The target is a phage repressor protein from Capnocytophaga.

Target sequence: MQDTISIQITNRFFKALEEIIAKKEIRGIQTFCKLYEIDKRNLYKVKKEPDKFYLKPSWLHYLVKDFSVSATWLITGSGKIFTK

Starting binder sequence: MSKEEIEEKMQSVRNYMELAKFLLELAKAELKERKGGGEDEEEIERAIRIVREMIASLEEKLKALEEIKNS

Predicted starting complex, target first:
């Protein structure tokens, strides 16, 4: 069972991913999964039940490194989602 | 709780500690980029404090689980 801070970080991961898709940097969640060889079923499990299933650190790394997502925002919820 | 269940929980805590340590390194890198830059620096420092507290809490939980396993 994950704690509250961990659940919040997981939810922010998906919010950032939705914003990346809305900006049309990628076409959708399946494109993200294919790009990084992620089993989409594992991603959807975490999205639906973030209190039971773990976000993988590599998924956060991809957003920060490749899509300029702010690690500070992921941790705190404050400030801008994107550093650029 | 069985020893297997305790070990599974311990592994879950280790996985979250790995995530927290990774986020700490990313926040430190972000701070280095903005050092001397003003108000964003304070929020990044708050993020670093939050993650350090998260790591300490997970370490405490791991110790507690280990004691239960060995009792």
């Amino acid at each position: 069972m994950q704690d509250t801070i961990s659940i919040q970080i997981t939810n922010r991961f998906f919010k950032a991913l939705e914003e990346i898709i809305a900006k049309k940097e990628i076409r959708g969640i399946q494109t993200f999964c294919k790009l990084y060889e992620i089993d989409k079923r594992n991603l959807y499990k975490v999205k639906k039940e973030p209190d039971k299933f773990y976000l993988k650190p590599s998924w956060l790394h991809y957003l920060v490194k490749d899509f300029s997502v702010s690690a500070t925002w992921l941790i705190t919820g404050s400030g801008k989602i994107f550093t650029k | 709780m069985s020893k297997e269940e305790i070990e599974e929980k311990m592994q879950s805590v280790r996985n979250y500690m790995e995530l927290a340590k990774f986020l700490l390194e990313l926040a430190k890198a972000e701070l280095k980029e903005r050092k001397g830059g003003g108000e964003d620096e304070e929020e990044i420092e708050r993020a670093i404090r939050i993650v350090r507290e998260m790591i300490a809490s997970l370490e405490e939980k791991l110790k507690a689980l280990e004691e239960i396993k060995n009792s």

All structures and binding outcomes here are computed predictions, not measurements.

What happens when the starting binder takes the edit glutamate 30 to glycine?

Prediction: The design is expected to be a weaker binder. Glu30, in the binder's first helix, hydrogen bonds to the target's Ser70 and Thr72. Glycine has no side chain to make these bonds, which may be why no reliable binding position emerges. The starting design remains the running best.

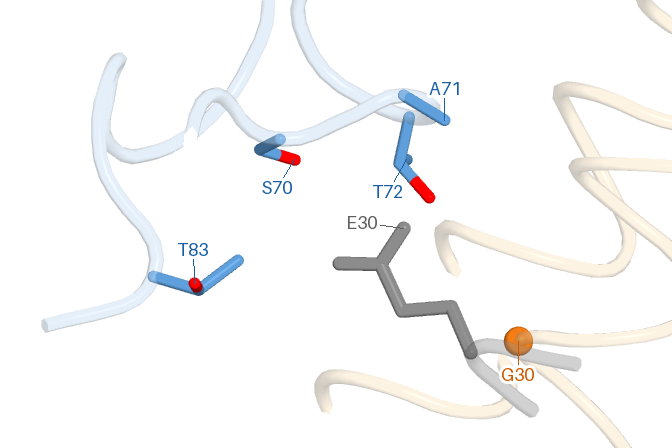
Glutamate 30 to glycine, with the old side chain in gray, the new residue in orange, and target Ser70, Ala71, Thr72 and Thr83 in blue. Throughout, dashed lines are the polar contacts of just the one model drawn; some don't hold up in repeat predictions, and the text doesn't count them.

How do leucine 19 to asparagine and leucine 26 to phenylalanine fare together?

Prediction: Predicted affinity is much higher, and both first-helix edits are carried into the running best. Asn19 keeps leucine's contacts with target Pro57 and Leu60 and adds a hydrogen bond to the Leu55 backbone. Phe26 lies against target Val64 and Lys65, where leucine met Val64 and Ala71. A polar anchor and a broader nonpolar face could each help, but their effects cannot be separated.

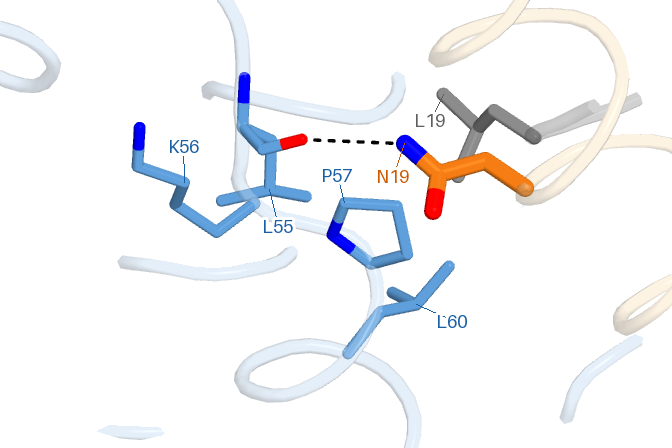
Leucine 19 to asparagine, with target Leu55, Lys56, Pro57 and Leu60.

What does glutamate 30 to phenylalanine do?

Prediction: The edit is predicted to impair binding severely and is dropped. In the running best, Glu30 hydrogen bonds to target Ser70 and Thr72 and to the backbone of Ala71 and Thr72. A bulky nonpolar ring cannot replace these bonds, and the binder's placement becomes uncertain.

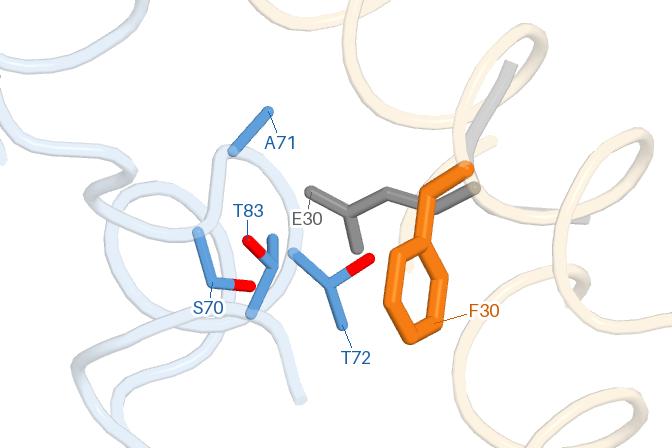
Glutamate 30 to phenylalanine, overlaid on the earlier pose, with target Ser70, Ala71 and Thr72.

What follows from leucine 23 to methionine with glutamate 30 to glutamine?

Prediction: By the model, this design is far less likely to bind, so neither edit stays. Leu23, in the binder's first helix, sits among target Ile9, Leu60, Ala71, Leu74 and Ile75. Methionine is longer and more flexible, while glutamine lacks glutamate's charge. Either might disturb the fit, but there is no dependable complex to inspect.

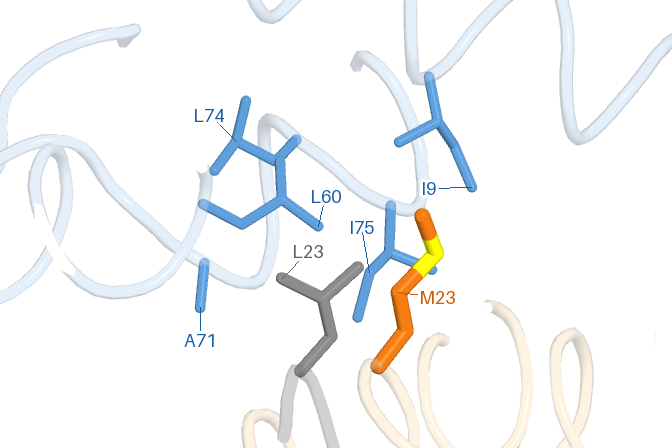
Leucine 23 to methionine, with target Ile9, Leu60, Ala71, Leu74 and Ile75.

How does the binder respond to tyrosine 16 to arginine?

Prediction: Predicted affinity is much lower, and the running best stands. Tyr16, in the first helix, hydrogen bonds to target Gln2 and touches Ser6 and Tyr54. Arginine keeps the Tyr54 contact and forms a salt bridge with target Asp3, while binder Glu43 loses its hold on target Thr76. The new charge pair apparently does not repay these losses.

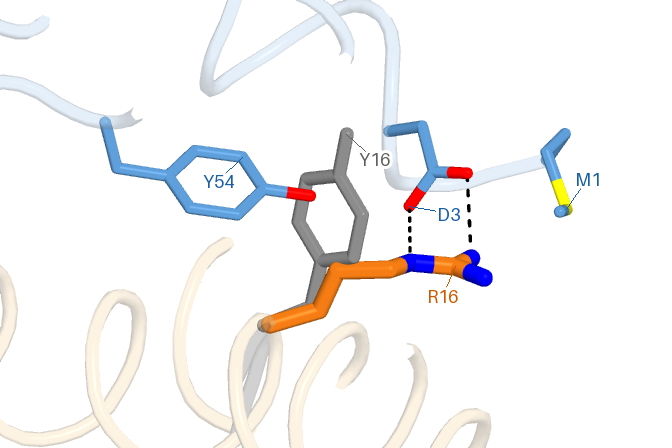
Tyrosine 16 to arginine, the old binder overlaid on the new pose, with target Met1, Asp3 and Tyr54.

What about isoleucine 44 to tyrosine and arginine 46 to valine, in the binder's second helix?

Prediction: The pair is predicted to be strongly deleterious and is set aside. Tyr44 touches target Thr72 as isoleucine did, but the short Val46 loses arginine's contact with Thr76. Binder Glu43 also loses its hydrogen bonds to target Thr76 and Ser78. This edge of the interface seems to loosen, though either edit could be responsible.

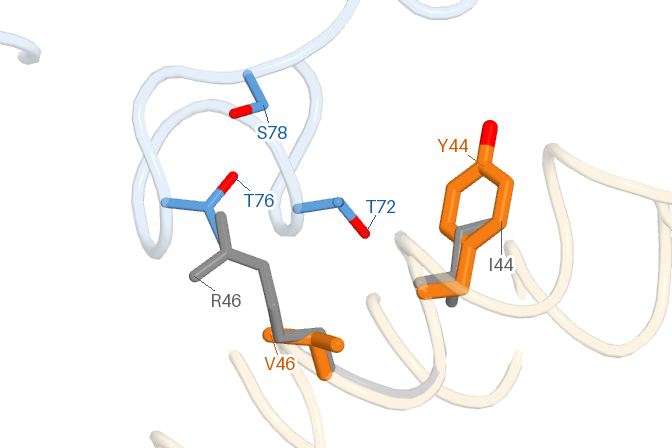
Isoleucine 44 to tyrosine and arginine 46 to valine, with target Thr72, Thr76 and Ser78.

What comes of glutamate 18 to lysine plus glutamate 30 to aspartate?

Prediction: A much weaker binder is expected, and neither edit is kept. In the first helix, Lys18 rests against target Pro57 just as glutamate did. Asp30 retains the negative charge but only grazes target Thr72, without Glu30's hydrogen bonds. Its shorter reach is the likelier cause, although the charge reversal at position 18 may contribute.

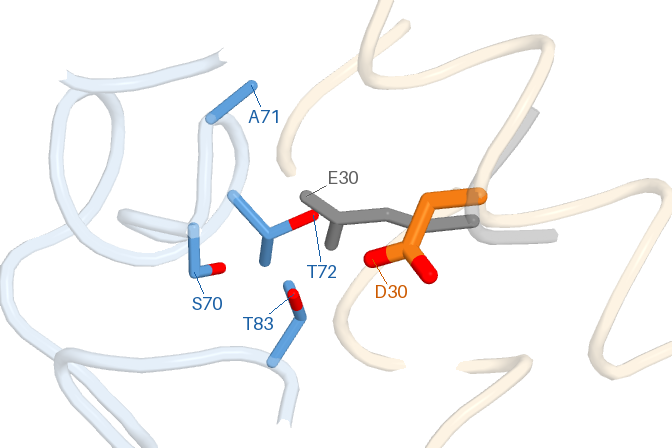
Glutamate 30 to aspartate, with target Ser70, Ala71, Thr72 and Thr83.

How does a design with leucine 23 to phenylalanine and arginine 46 to glutamate compare?

Prediction: Its predicted affinity is far lower, leaving the running best unchanged. Phenylalanine may crowd the hydrophobic patch around target Leu60 and Ile75, and glutamate reverses the charge beside target Thr76. The binder is not placed with confidence, so both explanations are tentative.

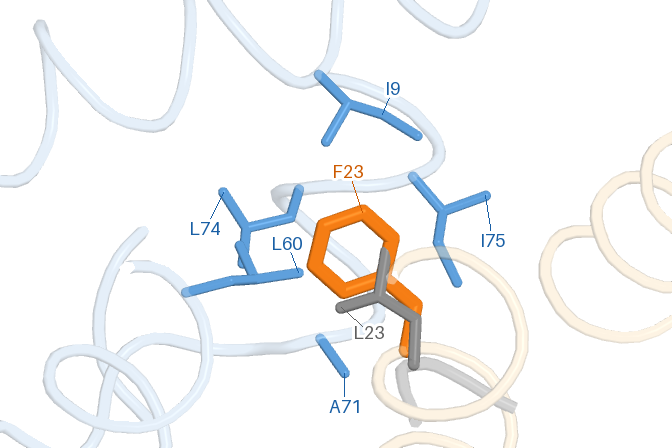
Leucine 23 to phenylalanine, overlaid on the earlier pose, with target Ile9, Leu60 and Ile75.

What is the effect of asparagine 15 to tyrosine with valine 51 to leucine?

Prediction: Together they are predicted to impair binding greatly, and both are discarded. Asn15, in the first helix, hydrogen bonds to target Tyr54, while Val51, in the second, touches target Ile75. Both replacements are larger and might not fit, but the modelled complex is too uncertain to say.

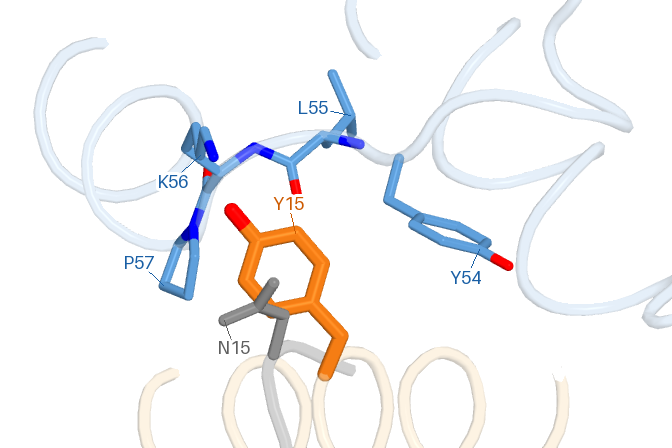
Asparagine 15 to tyrosine, with target Tyr54, Leu55, Lys56 and Pro57.

Where do glutamate 18 to aspartate and leucine 23 to glutamate lead?

Prediction: The model makes this design much less likely to bind, and it goes no further. No clear binding arrangement appears. Putting a charge into Leu23's nonpolar site on the target is probably costly, and the shorter Asp18 might also lose touch with target Pro57.

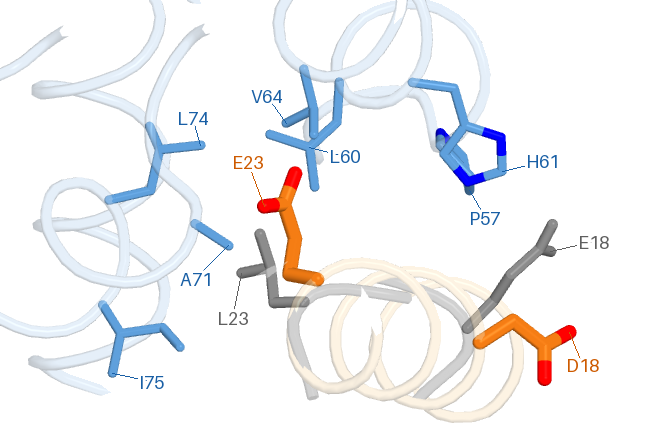
Leucine 23 to glutamate and glutamate 18 to aspartate, overlaid on the earlier pose, with target Pro57, Leu60, Ala71 and Ile75.

What does leucine 23 to lysine do on its own?

Prediction: The edit is predicted to be highly deleterious, so leucine stays. Leu23's hydrophobic contacts give way to an unsettled complex. Lysine's charged tip would have to shed water among nonpolar target side chains, which suggests that this site needs an uncharged, hydrophobic partner.

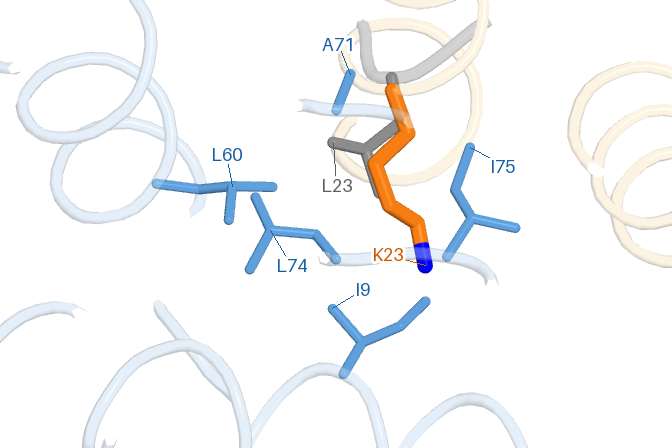
Leucine 23 to lysine, overlaid on the earlier pose, with target Ile9, Leu60, Leu74 and Ile75.

How does phenylalanine 22 to valine affect the design?

Prediction: It is predicted to improve binding, and Val22 joins Asn19 and Phe26 in the running best. Phe22, in the first helix, spreads over target Leu60, His61, Val64 and Lys65. Valine touches only His61, which binder Phe26 now reaches too. The smaller residue may give the neighbouring ring room to settle against the target.

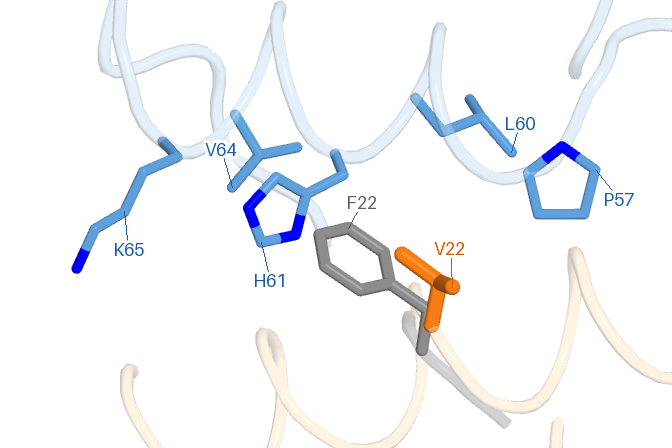
Phenylalanine 22 to valine, with target Pro57, Leu60, His61, Val64 and Lys65.

What happens with glutamate 30 to alanine?

Prediction: Predicted affinity falls far below that of the new running best, which keeps Glu30. Alanine suits a helix, but its methyl group cannot supply the hydrogen bonds to target Ser70, Ala71 and Thr72. Their loss probably explains why the binder has no well-defined position.

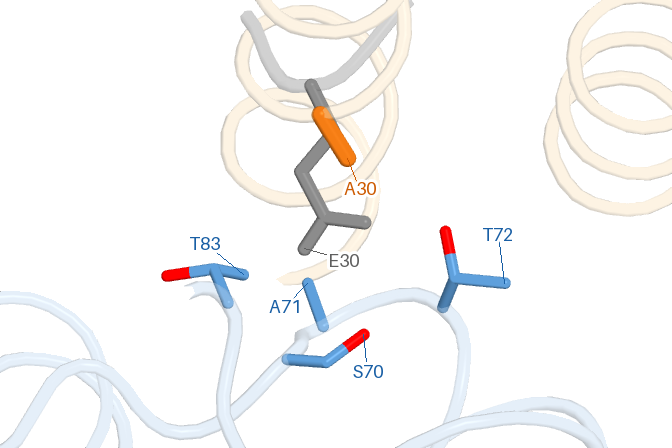
Glutamate 30 to alanine, overlaid on the earlier pose, with target Ser70, Ala71 and Thr72.

How does tyrosine 16 to arginine fare with Val22 in the binder?

Prediction: The edit is predicted to be roughly neutral and is not adopted. In this running best, Tyr16 touches only target Tyr54, and arginine does the same. Tyrosine has no contacts with target Gln2 or Ser6 left to lose, which may explain why the same edit costs so much more in the earlier design.

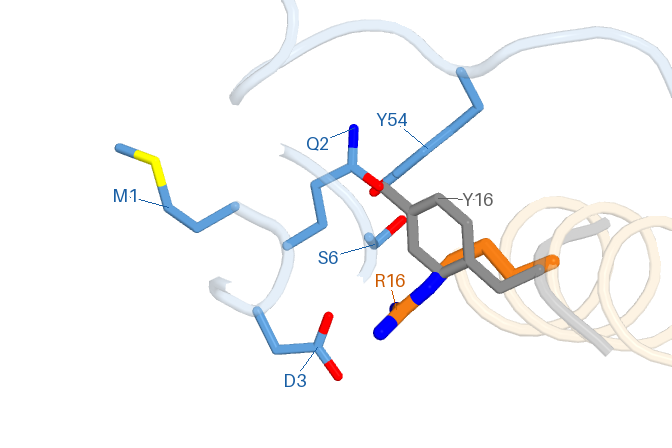
Tyrosine 16 to arginine, with target Gln2, Asp3, Ser6 and Tyr54.

What results from glutamate 30 to arginine and arginine 34 to histidine?

Prediction: The design is expected to bind far more weakly and is not retained. Neither new residue contacts the target consistently, and binder Glu43 and Ile44 lose touch with target Ser78 and Thr72, respectively. Arg34, further along the first helix, only brushes target Thr83 in the running best, so losing Glu30's hydrogen bonds is the more plausible cause.

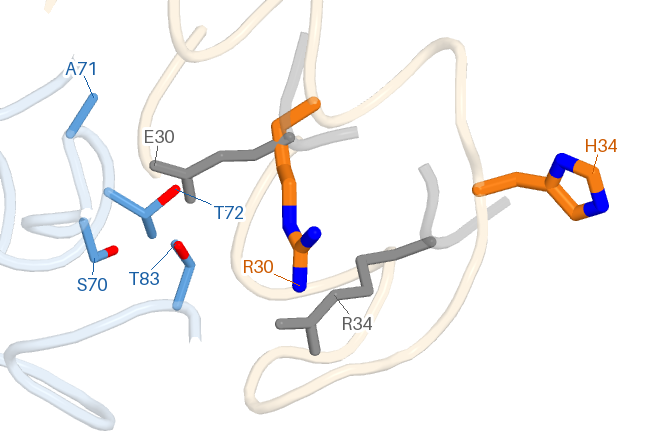
Glutamate 30 to arginine and arginine 34 to histidine, with target Ser70, Ala71, Thr72 and Thr83.

What do phenylalanine 26 to leucine and isoleucine 44 to leucine do together?

Prediction: Modelled affinity is much lower, and the running best holds. Leu26 still meets target His61, Val64 and Lys65, and Leu44 still meets Thr72. Nearby, binder Val22 shifts from target His61 to Pro57, while binder Glu18 and Leu23 lose target Pro57 and Ala71, respectively. These shifts suggest altered packing but do not fully explain so large a drop.

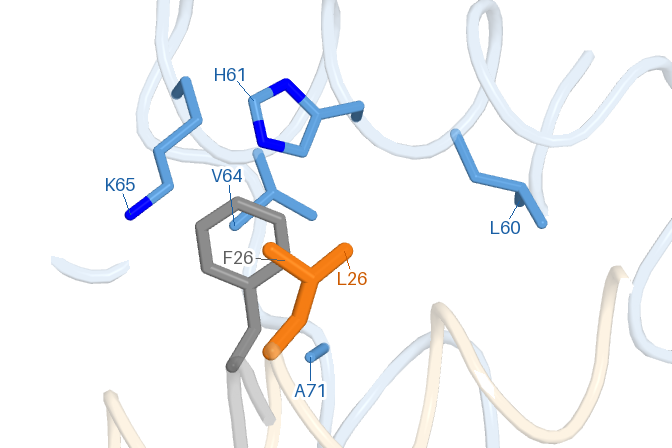
Phenylalanine 26 to leucine, with target Leu60, His61, Val64, Lys65 and Ala71.

The best design overall carries leucine 19 to asparagine, phenylalanine 22 to valine and leucine 26 to phenylalanine. Its predicted affinity is far higher than the starting binder's, and its interface is modelled with confidence.

Final binder sequence: MSKEEIEEKMQSVRNYMENAKVLLEFAKAELKERKGGGEDEEEIERAIRIVREMIASLEEKLKALEEIKNS

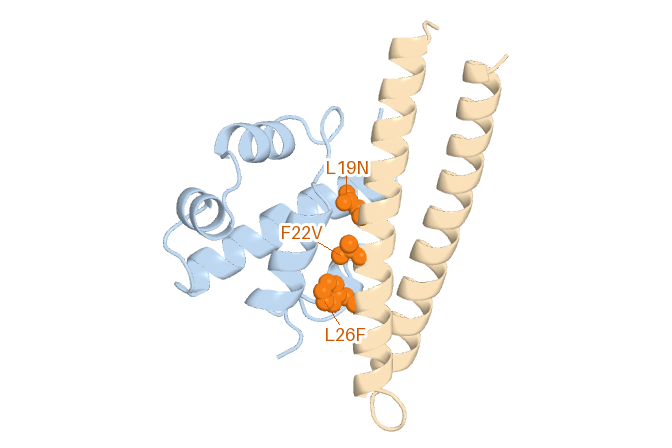
The final complex, with the target in pale blue, the binder in pale orange and side chains that differ from the start as orange spheres.

Against this target, the predictions favor a binder anchored by Leu23 and Glu30. Leucine suits the hydrophobic patch of target Ile9, Leu60, Ala71, Leu74 and Ile75, while glutamate appears to have the length and charge to bond with target Ser70, Ala71 and Thr72. Avoid charge at position 23 and short or nonpolar residues at 30. Even conservative replacements at these positions fare poorly, though they appear only in paired edits.

Around the anchors, the predictions favor Asn19, bonded to the target's Leu55 backbone, together with an aromatic Phe26 over target His61, Val64 and Lys65, and a small Val22 beside that ring. Position 16 tolerates arginine only in the design where tyrosine contributes little. The predictions also favor keeping binder Asn15 at target Tyr54 and preserving the second helix's face: polar Glu43 and Arg46 near target Thr76, and nonpolar Ile44, Ala47, Ile50 and Val51 along target Thr72 and Ile75.